User: A tryptophan sits amid the loops and helices of a site on the Ner winged helix-turn-helix DNA-binding domain-containing protein from Gammaproteobacteria. What does an antibody Fv need to bind there?

Target: MSKTIKTHSSEPQDWHRQDVLAAVRKKGSNLAELGRQHGYTNSKTVYNVFNVNYPKMQKIIADYLGLAPEEIWPSRYPARIAA

Starting design: VH: QVQLQESGPGLVKPSETLSLTCTVSGGFLFLPRLSWGWIRQPPGKGLEWIGSIDSSGSTYYNPSLKSRVTISVDTSKNQFSLKMNSMTAADTAVYYCARGNIYKYKGSDSDYDLQFAYWGQGTLVTVSS VL: QSALTQPPSVSGAPGQRVAISCTGSSANIGAGNNVHWYQQLPRTAPKLLIYGNSRRRSGVPDRFSGSQSGTSASLVITGLQPEDEADYFCQSYDDSLGRYVFGTGTKVTVL

In silico complex, binder last:
């Protein structure tokens, strides 16, 4: 009789786009305005953070929320696995 | 950068209630995927999870302590608190507040997964007569 | 009885490799619950090193690594440095106890 061992992926999910947007709004801003404060006048550039690995924008958003970027986008900060 | 700081009495008499507050700066209690916890460590011993509260206000308690523990939040002060009734000498410990991440894993029916990425400095609470 | 058992101490000279086991059961690690690792320097709060079994937290040196197999996990430190002298704790969730559990702790001594 085999033991039932749960299969568990070690790849954590990034925050859903809407959760990021809602968190920024709840802190009193919006993503477009946050981008403008950092020199990004085209909001399309800022929203690209959800489509591609964009470390600079990830840090801007994370800093605003009081988080590390890997806490929002863990898939973009892969662990260095020994072996 | 988020910082957590415990405050409260360092000395509590037996049978009395411990009240501790954790003040959070550089971060926010209402964010999704975060959990706010209390962990204690008796001198020279290991770590024991007391309980946690998530952004929805749901509380989770160590079943061995649940009958005498309450965790609450005050979002307007960006604080969360621990209240522990009926203190005894066995409750003497360093008490830490911590911010945890609740990760959801792809393609998994995974259970609750919580790791504590940020900790306060801890406050020693001695229960003595 | 601790749900996660670690050796009380391990030691090594600078530059050596040490490994710390975290022995669990089918109710915790063997249930598919991830293992996280913390370093605790003397008189300080724990610091998260490894999460999700093998993922290094940002800023943690690559000489720290974690792995999981079956009902157990391991933290490995290669190239041991004097500043690695600390207590190390694993952590998981125990389905049977209905709570988060920390390992018994391992003191790493650098000779």
């Amino acid at each position: 009789m085999s033991k039932t061992i749960k299969t568990h992926s070690s790849e954590p999910q990034d925050w859903h786009r809407q959760d990021v947007l809602a968190a920024v709004r709840k802190k009193g801003s919006n993503l477009a305005e946050l981008g403008r404060q950092h020199g990004y006048t085209n909001s399309k550039t800022v929203y690209n953070v959800f489509n591609v690995n964009y470390p600079k924008m990830q840090k801007i958003i994370a800093d605003y929320l009081g988080l590390a970027p890997e806490e929002i986008w863990p898939s973009r900060y892969p662990a260095r696995i020994a072996a | 950068q988020v910082q957590l700081q415990e405050s409260g009495p360092g000395l509590v008499k037996p049978s009395e209630t411990l009240s501790l507050t954790c003040t959070v700066s550089g971060g926010f209690l209402f964010l999704p995927r975060l959990s706010w916890g209390w962990i204690r460590q008796p001198p020279g011993k290991g770590l024991e999870w007391i309980g946690s509260i998530d952004s929805s206000g749901s509380t989770y308690y160590n079943p061995s302590l649940k009958s005498r523990v309450t965790i609450s939040v005050d979002t307007s002060k960006n604080q969360f608190s621990l209240k522990m009734n009926s203190m005894t000498a066995a409750d003497t410990a360093v008490y830490y507040c911590a911010r945890g991440n609740i990760y959801k894993y792809k393609g998994s029916d995974s259970d609750y997964d919580l790791q504590f990425a940020y900790w306060g400095q801890g406050t020693l609470v001695t229960v003595s007569s | 009885q601790s749900a996660l058992t670690q050796p009380p101490s391990v030691s090594g000279a600078p530059g050596q490799r040490v490994a710390i086991s975290c022995t669990g059961s089918s109710a915790n690690i063997g249930a598919g619950n991830n293992v996280h690792w913390y370093q605790q320097l003397p008189r300080t709060a724990p610091k998260l090193l490894i999460y999700g079994n093998s993922r290094r937290r940002s800023g943690v040196p690559d000489r720290f690594s974690g792995s999981q197999s079956g009902t157990s996990a391991s933290l490995v430190i290669t190239g041991l440095q004097p500043e690695d002298e600390a207590d190390y704790f694993c952590q998981s969730y125990d389905d049977s106890l209905g709570r988060y559990v920390f390992g018994t702790g391992t003191k790493v001594t650098v000779l």

Model: We can compare each trial with the working design, the best so far. All structures and binding outcomes here are computed estimates, and none has been measured. Numbering is sequential along each chain. Binder residues are marked heavy or light, and all others are the target's.

User: The first trial changes heavy Pro32 to Tyr and light Arg56 to Gly. The proline rests on Trp15 and Asp19; the arginine hydrogen-bonds to Arg80's backbone despite their like charges. Is this a downgrade?

Model: No, it is predicted to be a lateral move, so the starting design stays. The pose shifts, the tyrosine touches Asp19 but not Trp15, and the glycine only grazes Arg80. Relief of charge repulsion may offset the lost contacts.

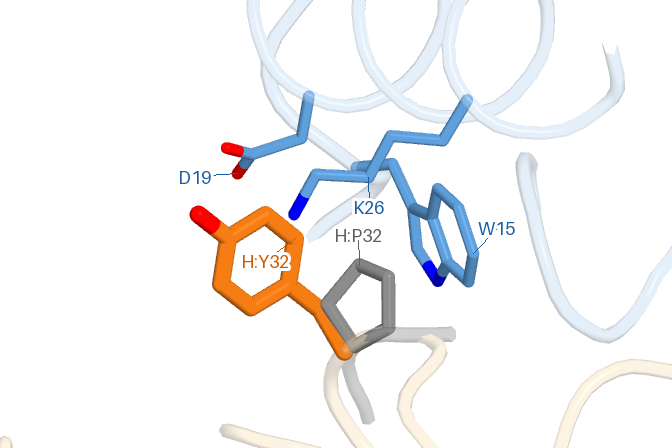
Heavy Pro32 to Tyr, with the old side chain gray, the new one orange, and target Trp15, Asp19 and Lys26 blue. Only one of the repeated predictions is pictured each time, with dashes for its possible hydrogen bonds; a bond that most other predictions lack is treated as absent in the text.

User: Heavy Tyr105 lies along Ser9 through Pro12, heavy Asp113 has no stable contact, and light Asn34 brushes His8. If we change them to Gln, Leu and His respectively, should we expect improvement?

Model: No, expect a decline. The variant has no reliable modelled pose, so contacts cannot explain the result or single out a substitution.

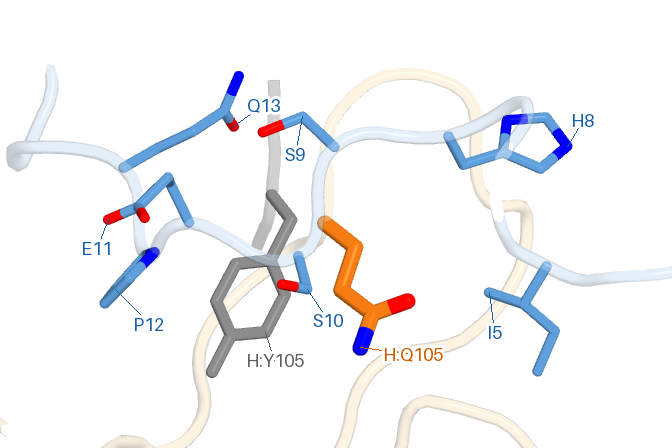
Heavy Tyr105 to Gln, with target Ile5 and His8 through Gln13.

User: Light Asp95 forms a salt bridge with Lys6. What does light Asp95 to Arg do to affinity?

Model: It raises predicted affinity and enters the working design. The arginine finds no lasting partner, so the bridge appears dispensable, though the contacts do not explain the gain.

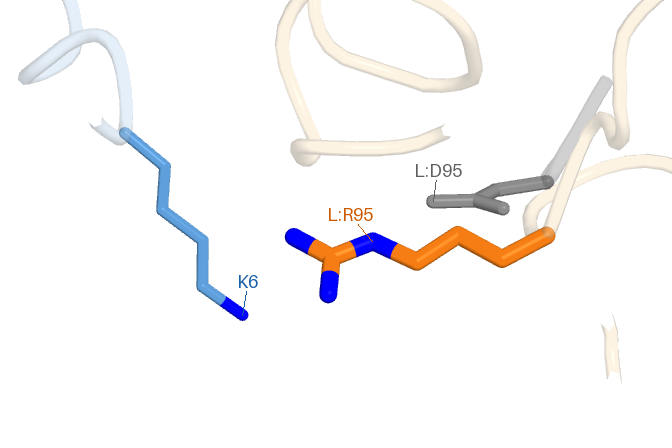
Light Asp95 to Arg, with target Lys6.

User: Light Ser54 skims Ser10, Ala79 and Arg80. Where does light Ser54 to Ile stand against the working design?

Model: Level with it in the predictions, and it is not kept. Isoleucine meets Ile81, but heavy Arg99 loses its hydrogen bond to Gly66, among other changes that may cancel out.

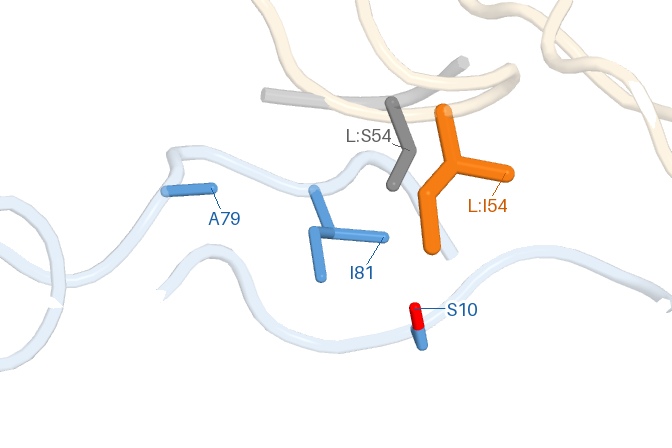
Light Ser54 to Ile, with target Ser10, Ala79 and Ile81.

User: Heavy Arg33 touches Trp15 and bonds to Gln13's backbone; heavy Arg99 bonds to Gly66's backbone and pairs with Glu71. Do heavy Arg33 to Thr and heavy Arg99 to Asn make a better binder?

Model: No, it is predicted far worse, with no dependable pose. The shorter, neutral side chains may fail to reach those partners, but neither can be blamed alone.

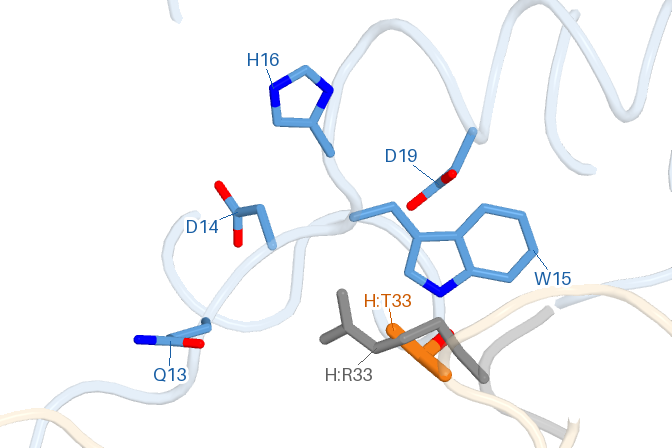
Heavy Arg33 to Thr, with target Gln13, Trp15 and Asp19.

User: Take light Asn34 to Tyr and light Arg55 to Val. The asparagine grazes His8 and Ser9; the arginine pairs with Glu11, touches Pro12 and Ala79, and bonds to Pro74's backbone. Is that a step down?

Model: No, a sideways step in the model, and neither is retained. Both new side chains make only glancing contact. Gains elsewhere, including a salt bridge from heavy Arg33 to Asp19, may compensate.

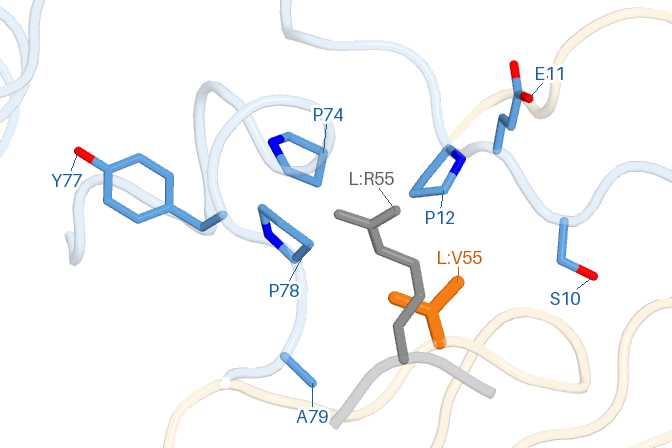
Light Arg55 to Val, with target Glu11, Pro12, Pro74 and Ala79.

User: Light Gly30 just reaches Ile5 and Lys6. Should we expect light Gly30 to Val to help?

Model: Yes, improvement is expected, and it joins the working design. Valine makes no persistent contact, while heavy Tyr103 gains a hydrogen bond to Glu71's backbone and some other contacts disappear. The benefit may be indirect, perhaps because valine restricts a flexible loop.

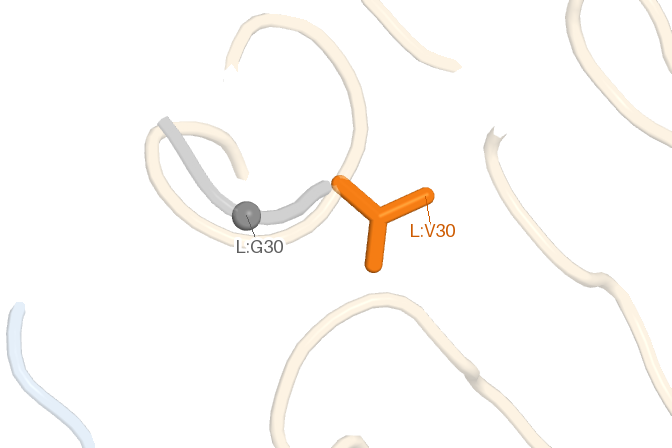
Light Gly30 to Val, with the old binder laid onto the new pose and no target residue close enough to draw.

User: Heavy Tyr105 now covers Ser10 through Pro12, and light Ala31 brushes His8. What do heavy Tyr105 to Phe and light Ala31 to Gly do to affinity?

Model: They reduce predicted affinity. Phenylalanine covers the same residues, and glycine grazes Lys6. The missing hydroxyl or a looser light-chain loop could be responsible; the contacts do not settle it.

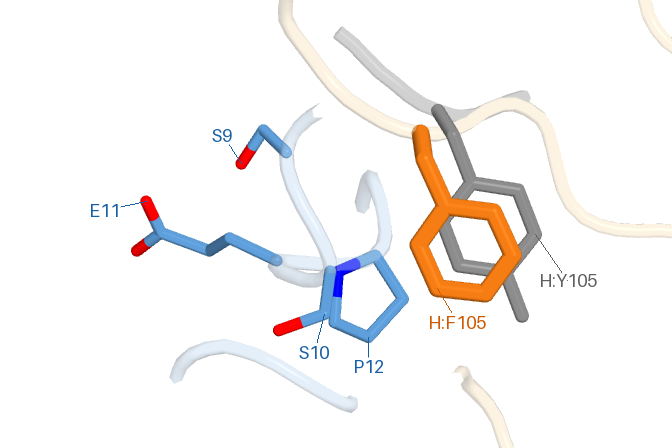
Heavy Tyr105 to Phe, with target Ser9 through Pro12.

User: Heavy Asp113 still has no regular target partner. Where does heavy Asp113 to Thr stand?

Model: Behind the working design, by prediction. Threonine has no partner either, and a changed contact between heavy Phe30 and Lys26 offers no clear explanation.

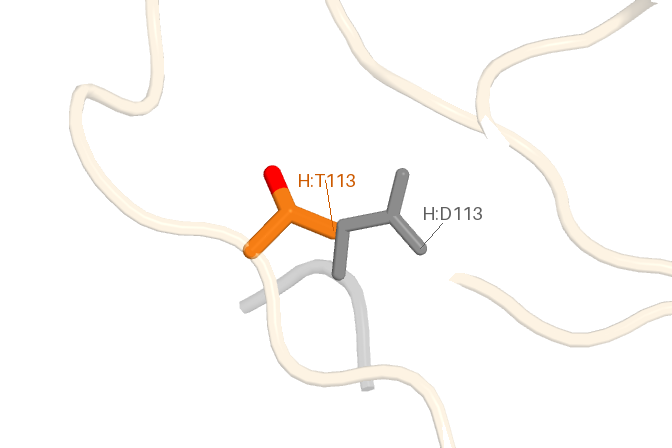
Heavy Asp113 to Thr, with no target residue close enough to draw.

User: Heavy Phe30 leans on Lys26 and Lys27, heavy Arg33 on Trp15, and heavy Tyr105 on Ser10 through Pro12. Is a variant changing them to Asp, His and Trp respectively the better binder?

Model: Yes, it is predicted better, and all three carry forward. Aspartate forms salt bridges with both lysines and a backbone hydrogen bond with Lys26. Histidine keeps Trp15 and hydrogen-bonds to Asp19, while tryptophan extends to Ser9. Complementary charge and a broader ring plausibly help, though their separate contributions are unknown.

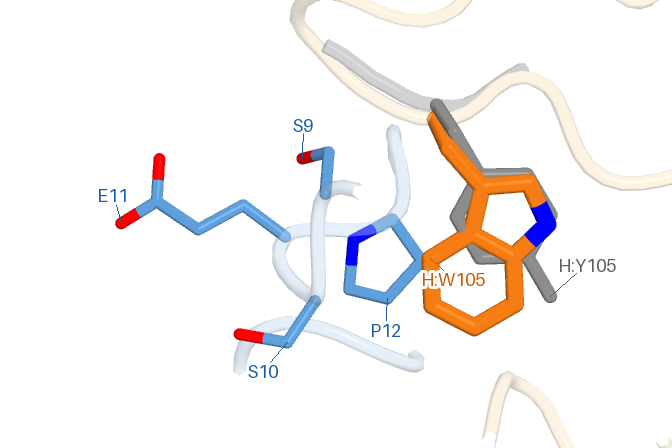
Heavy Tyr105 to Trp, with target Ser9 through Pro12.

User: In this design, light Ser54 only skims Ala79. Is light Ser54 to Ile a downgrade here?

Model: No, the prediction is essentially unchanged, so serine stays. Isoleucine settles against Ser10 and Ile81, possibly offset by contacts lost elsewhere with Ala23 and Glu70.

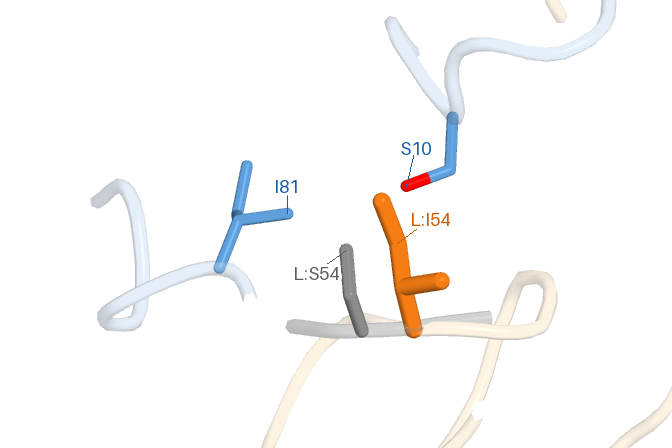
Light Ser54 to Ile, with target Ser10 and Ile81.

User: Heavy Leu34 sits against Leu67, and heavy Tyr118 grazes Ala68 and Glu71. Should heavy Leu34 to Gln with heavy Tyr118 to Pro improve binding?

Model: No, expect a large decline. Glutamine only brushes Trp15 and Leu67, and proline holds no contact. A polar amide probably suits Leu67 poorly, and proline may also distort the base of its loop.

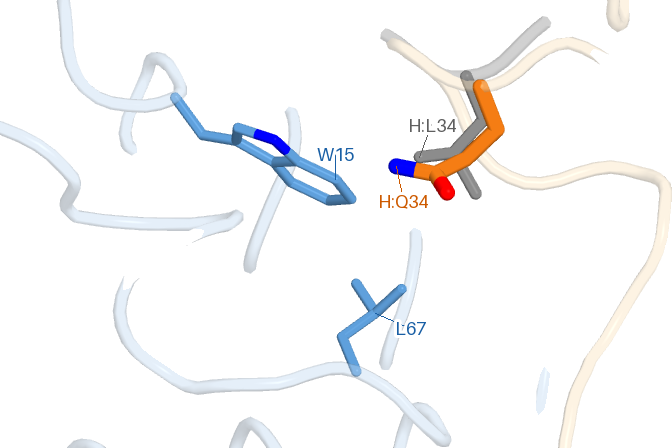
Heavy Leu34 to Gln, with target Trp15 and Leu67.

User: Heavy Tyr103 rests on Glu71 and Pro74, while heavy Asp111 has no consistent contact. How do heavy Tyr103 to Arg and heavy Asp111 to Pro affect affinity?

Model: They raise computed affinity, and both enter the working design. Arginine lies against Pro12 and Pro74, and light Tyr51 gains a hydrogen bond to Glu70, although light Arg56 leaves Arg80. Positive charge may suit nearby Glu70 and Glu71, or proline may steady the loop; neither effect is isolated.

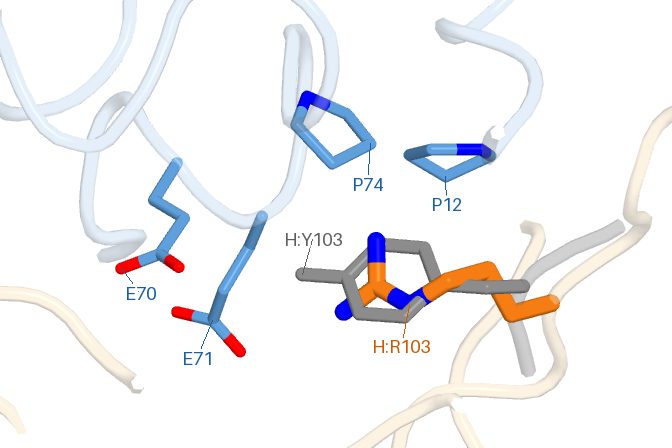
Heavy Tyr103 to Arg, with target Pro12, Glu70, Glu71 and Pro74.

User: Heavy Ser108 lacks a stable contact, light Asn34 skims Ser10, and light Ser54 skims Ser9. Where does changing them to Thr, Ala and Ile respectively leave us?

Model: Behind the working design in predicted binding. Threonine grazes Ser9, alanine meets His8, and isoleucine meets Ser10 and Ala79. Light Tyr51 loses its packing against Glu70, but the cause of the decline is unclear.

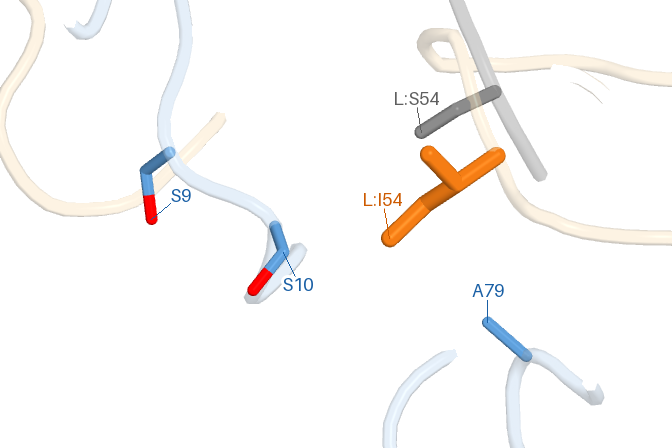
Light Ser54 to Ile, with target Ser9, Ser10 and Ala79.

User: Consider heavy Asp113 to Thr with light Ser54 to Ile. The aspartate has no settled partner, and the serine brushes Ser9. Is this the better binder?

Model: No, it is predicted comparable and is not adopted. Neither position changes its contacts, while heavy Arg103 gains a bond to Glu70's backbone and light Tyr51 lets go of Glu70. The threonine's earlier cost therefore seems to depend on context.

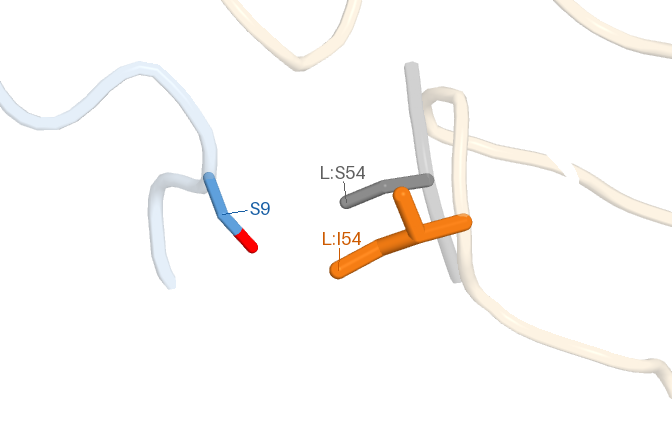
Light Ser54 to Ile, with target Ser9.

User: Heavy Phe28 lies against Lys27 and Leu65, and heavy Leu34 against Leu67. Is heavy Phe28 to Tyr with heavy Leu34 to Lys a downgrade?

Model: Yes, a large predicted downgrade. Both keep their neighbours, and lysine adds a salt bridge to Glu71, but heavy Asn101 loses its hold on that glutamate. As with glutamine, a polar group beside Leu67 may be costly, though the tyrosine could contribute.

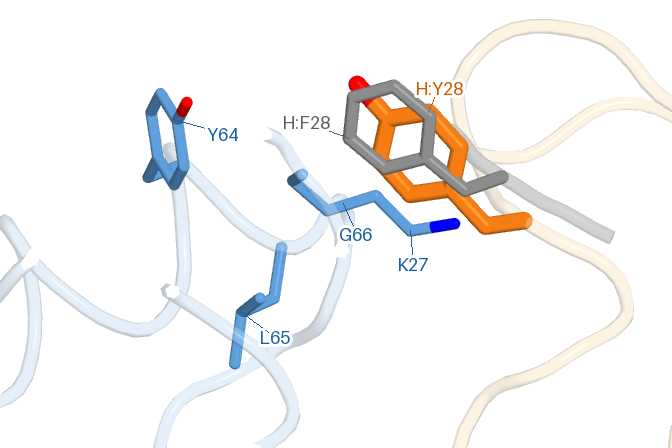
Heavy Phe28 to Tyr, with target Lys27, Tyr64, Leu65 and Gly66.

User: Heavy Asp30 engages Lys26 and Lys27, and heavy Arg99 holds Gly66 and Glu71. Should we expect gains from heavy Asp30 to Gly and heavy Arg99 to Tyr?

Model: No, expect a steep decline. The pose shifts, glycine scarcely reaches Lys26, and tyrosine keeps only the bond to Gly66's backbone. Losing the salt bridges to Lys27 and Glu71 together is a likely reason.

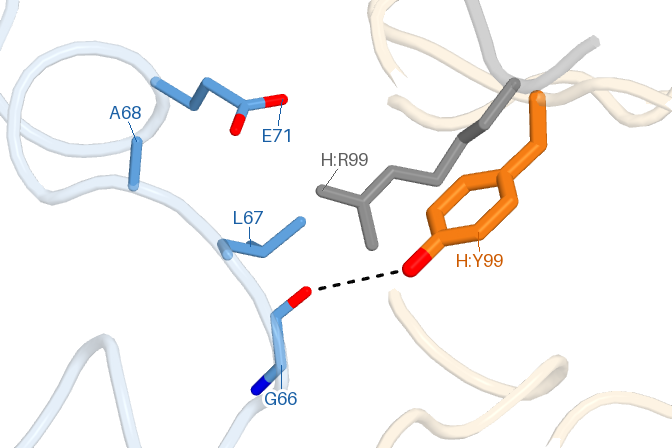
Heavy Arg99 to Tyr, with target Gly66, Leu67, Ala68 and Glu71.

User: Which design comes out best overall?

Model: The one combining heavy Phe30 to Asp, heavy Arg33 to His, heavy Tyr103 to Arg, heavy Tyr105 to Trp, heavy Asp111 to Pro, light Gly30 to Val and light Asp95 to Arg. It is predicted to bind far better than the start, with a confidently modelled interface.

Final design: VH: QVQLQESGPGLVKPSETLSLTCTVSGGFLDLPHLSWGWIRQPPGKGLEWIGSIDSSGSTYYNPSLKSRVTISVDTSKNQFSLKMNSMTAADTAVYYCARGNIRKWKGSDSPYDLQFAYWGQGTLVTVSS VL: QSALTQPPSVSGAPGQRVAISCTGSSANIVAGNNVHWYQQLPRTAPKLLIYGNSRRRSGVPDRFSGSQSGTSASLVITGLQPEDEADYFCQSYDRSLGRYVFGTGTKVTVL

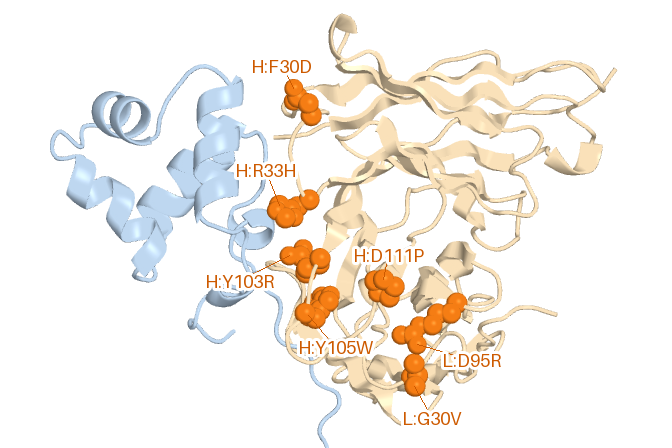
The whole final complex, with the target pale blue, the binder pale orange, and side chains that differ from the start as orange spheres.

User: What does this target want from a binder?

Model: The predictions favor an interface carried mainly by the heavy chain, with hydrophobic contacts flanked by matching charges. Heavy Phe28, heavy Leu31 and heavy Leu34 cover the patch around Leu65 and Leu67. An acid at heavy 30 faces Lys26 and Lys27, while heavy Arg99 and heavy Asn101 hold Glu71.

Heavy Pro32 and heavy His33 sit against Trp15, with the histidine also bonding to Asp19. Along Ser10 through Gln13, the favored design places a broad aromatic ring at heavy 105 between backbone hydrogen bonds from heavy Lys104 and heavy Lys106. Heavy Arg103 and light Arg55 meet Pro12 and Pro74, and light Tyr51 and light Ser58 supply hydrogen bonds to Glu70. Valine at light 30 and arginine at light 95 each help without lasting target contact.

The predictions argue against polar or charged side chains at heavy 34, replacing heavy Arg99, or shrinking heavy 105, although all of that evidence comes from combined substitutions. They also give no reason to chase extra contacts at the edge, where isoleucine at light 54 brings no expected gain.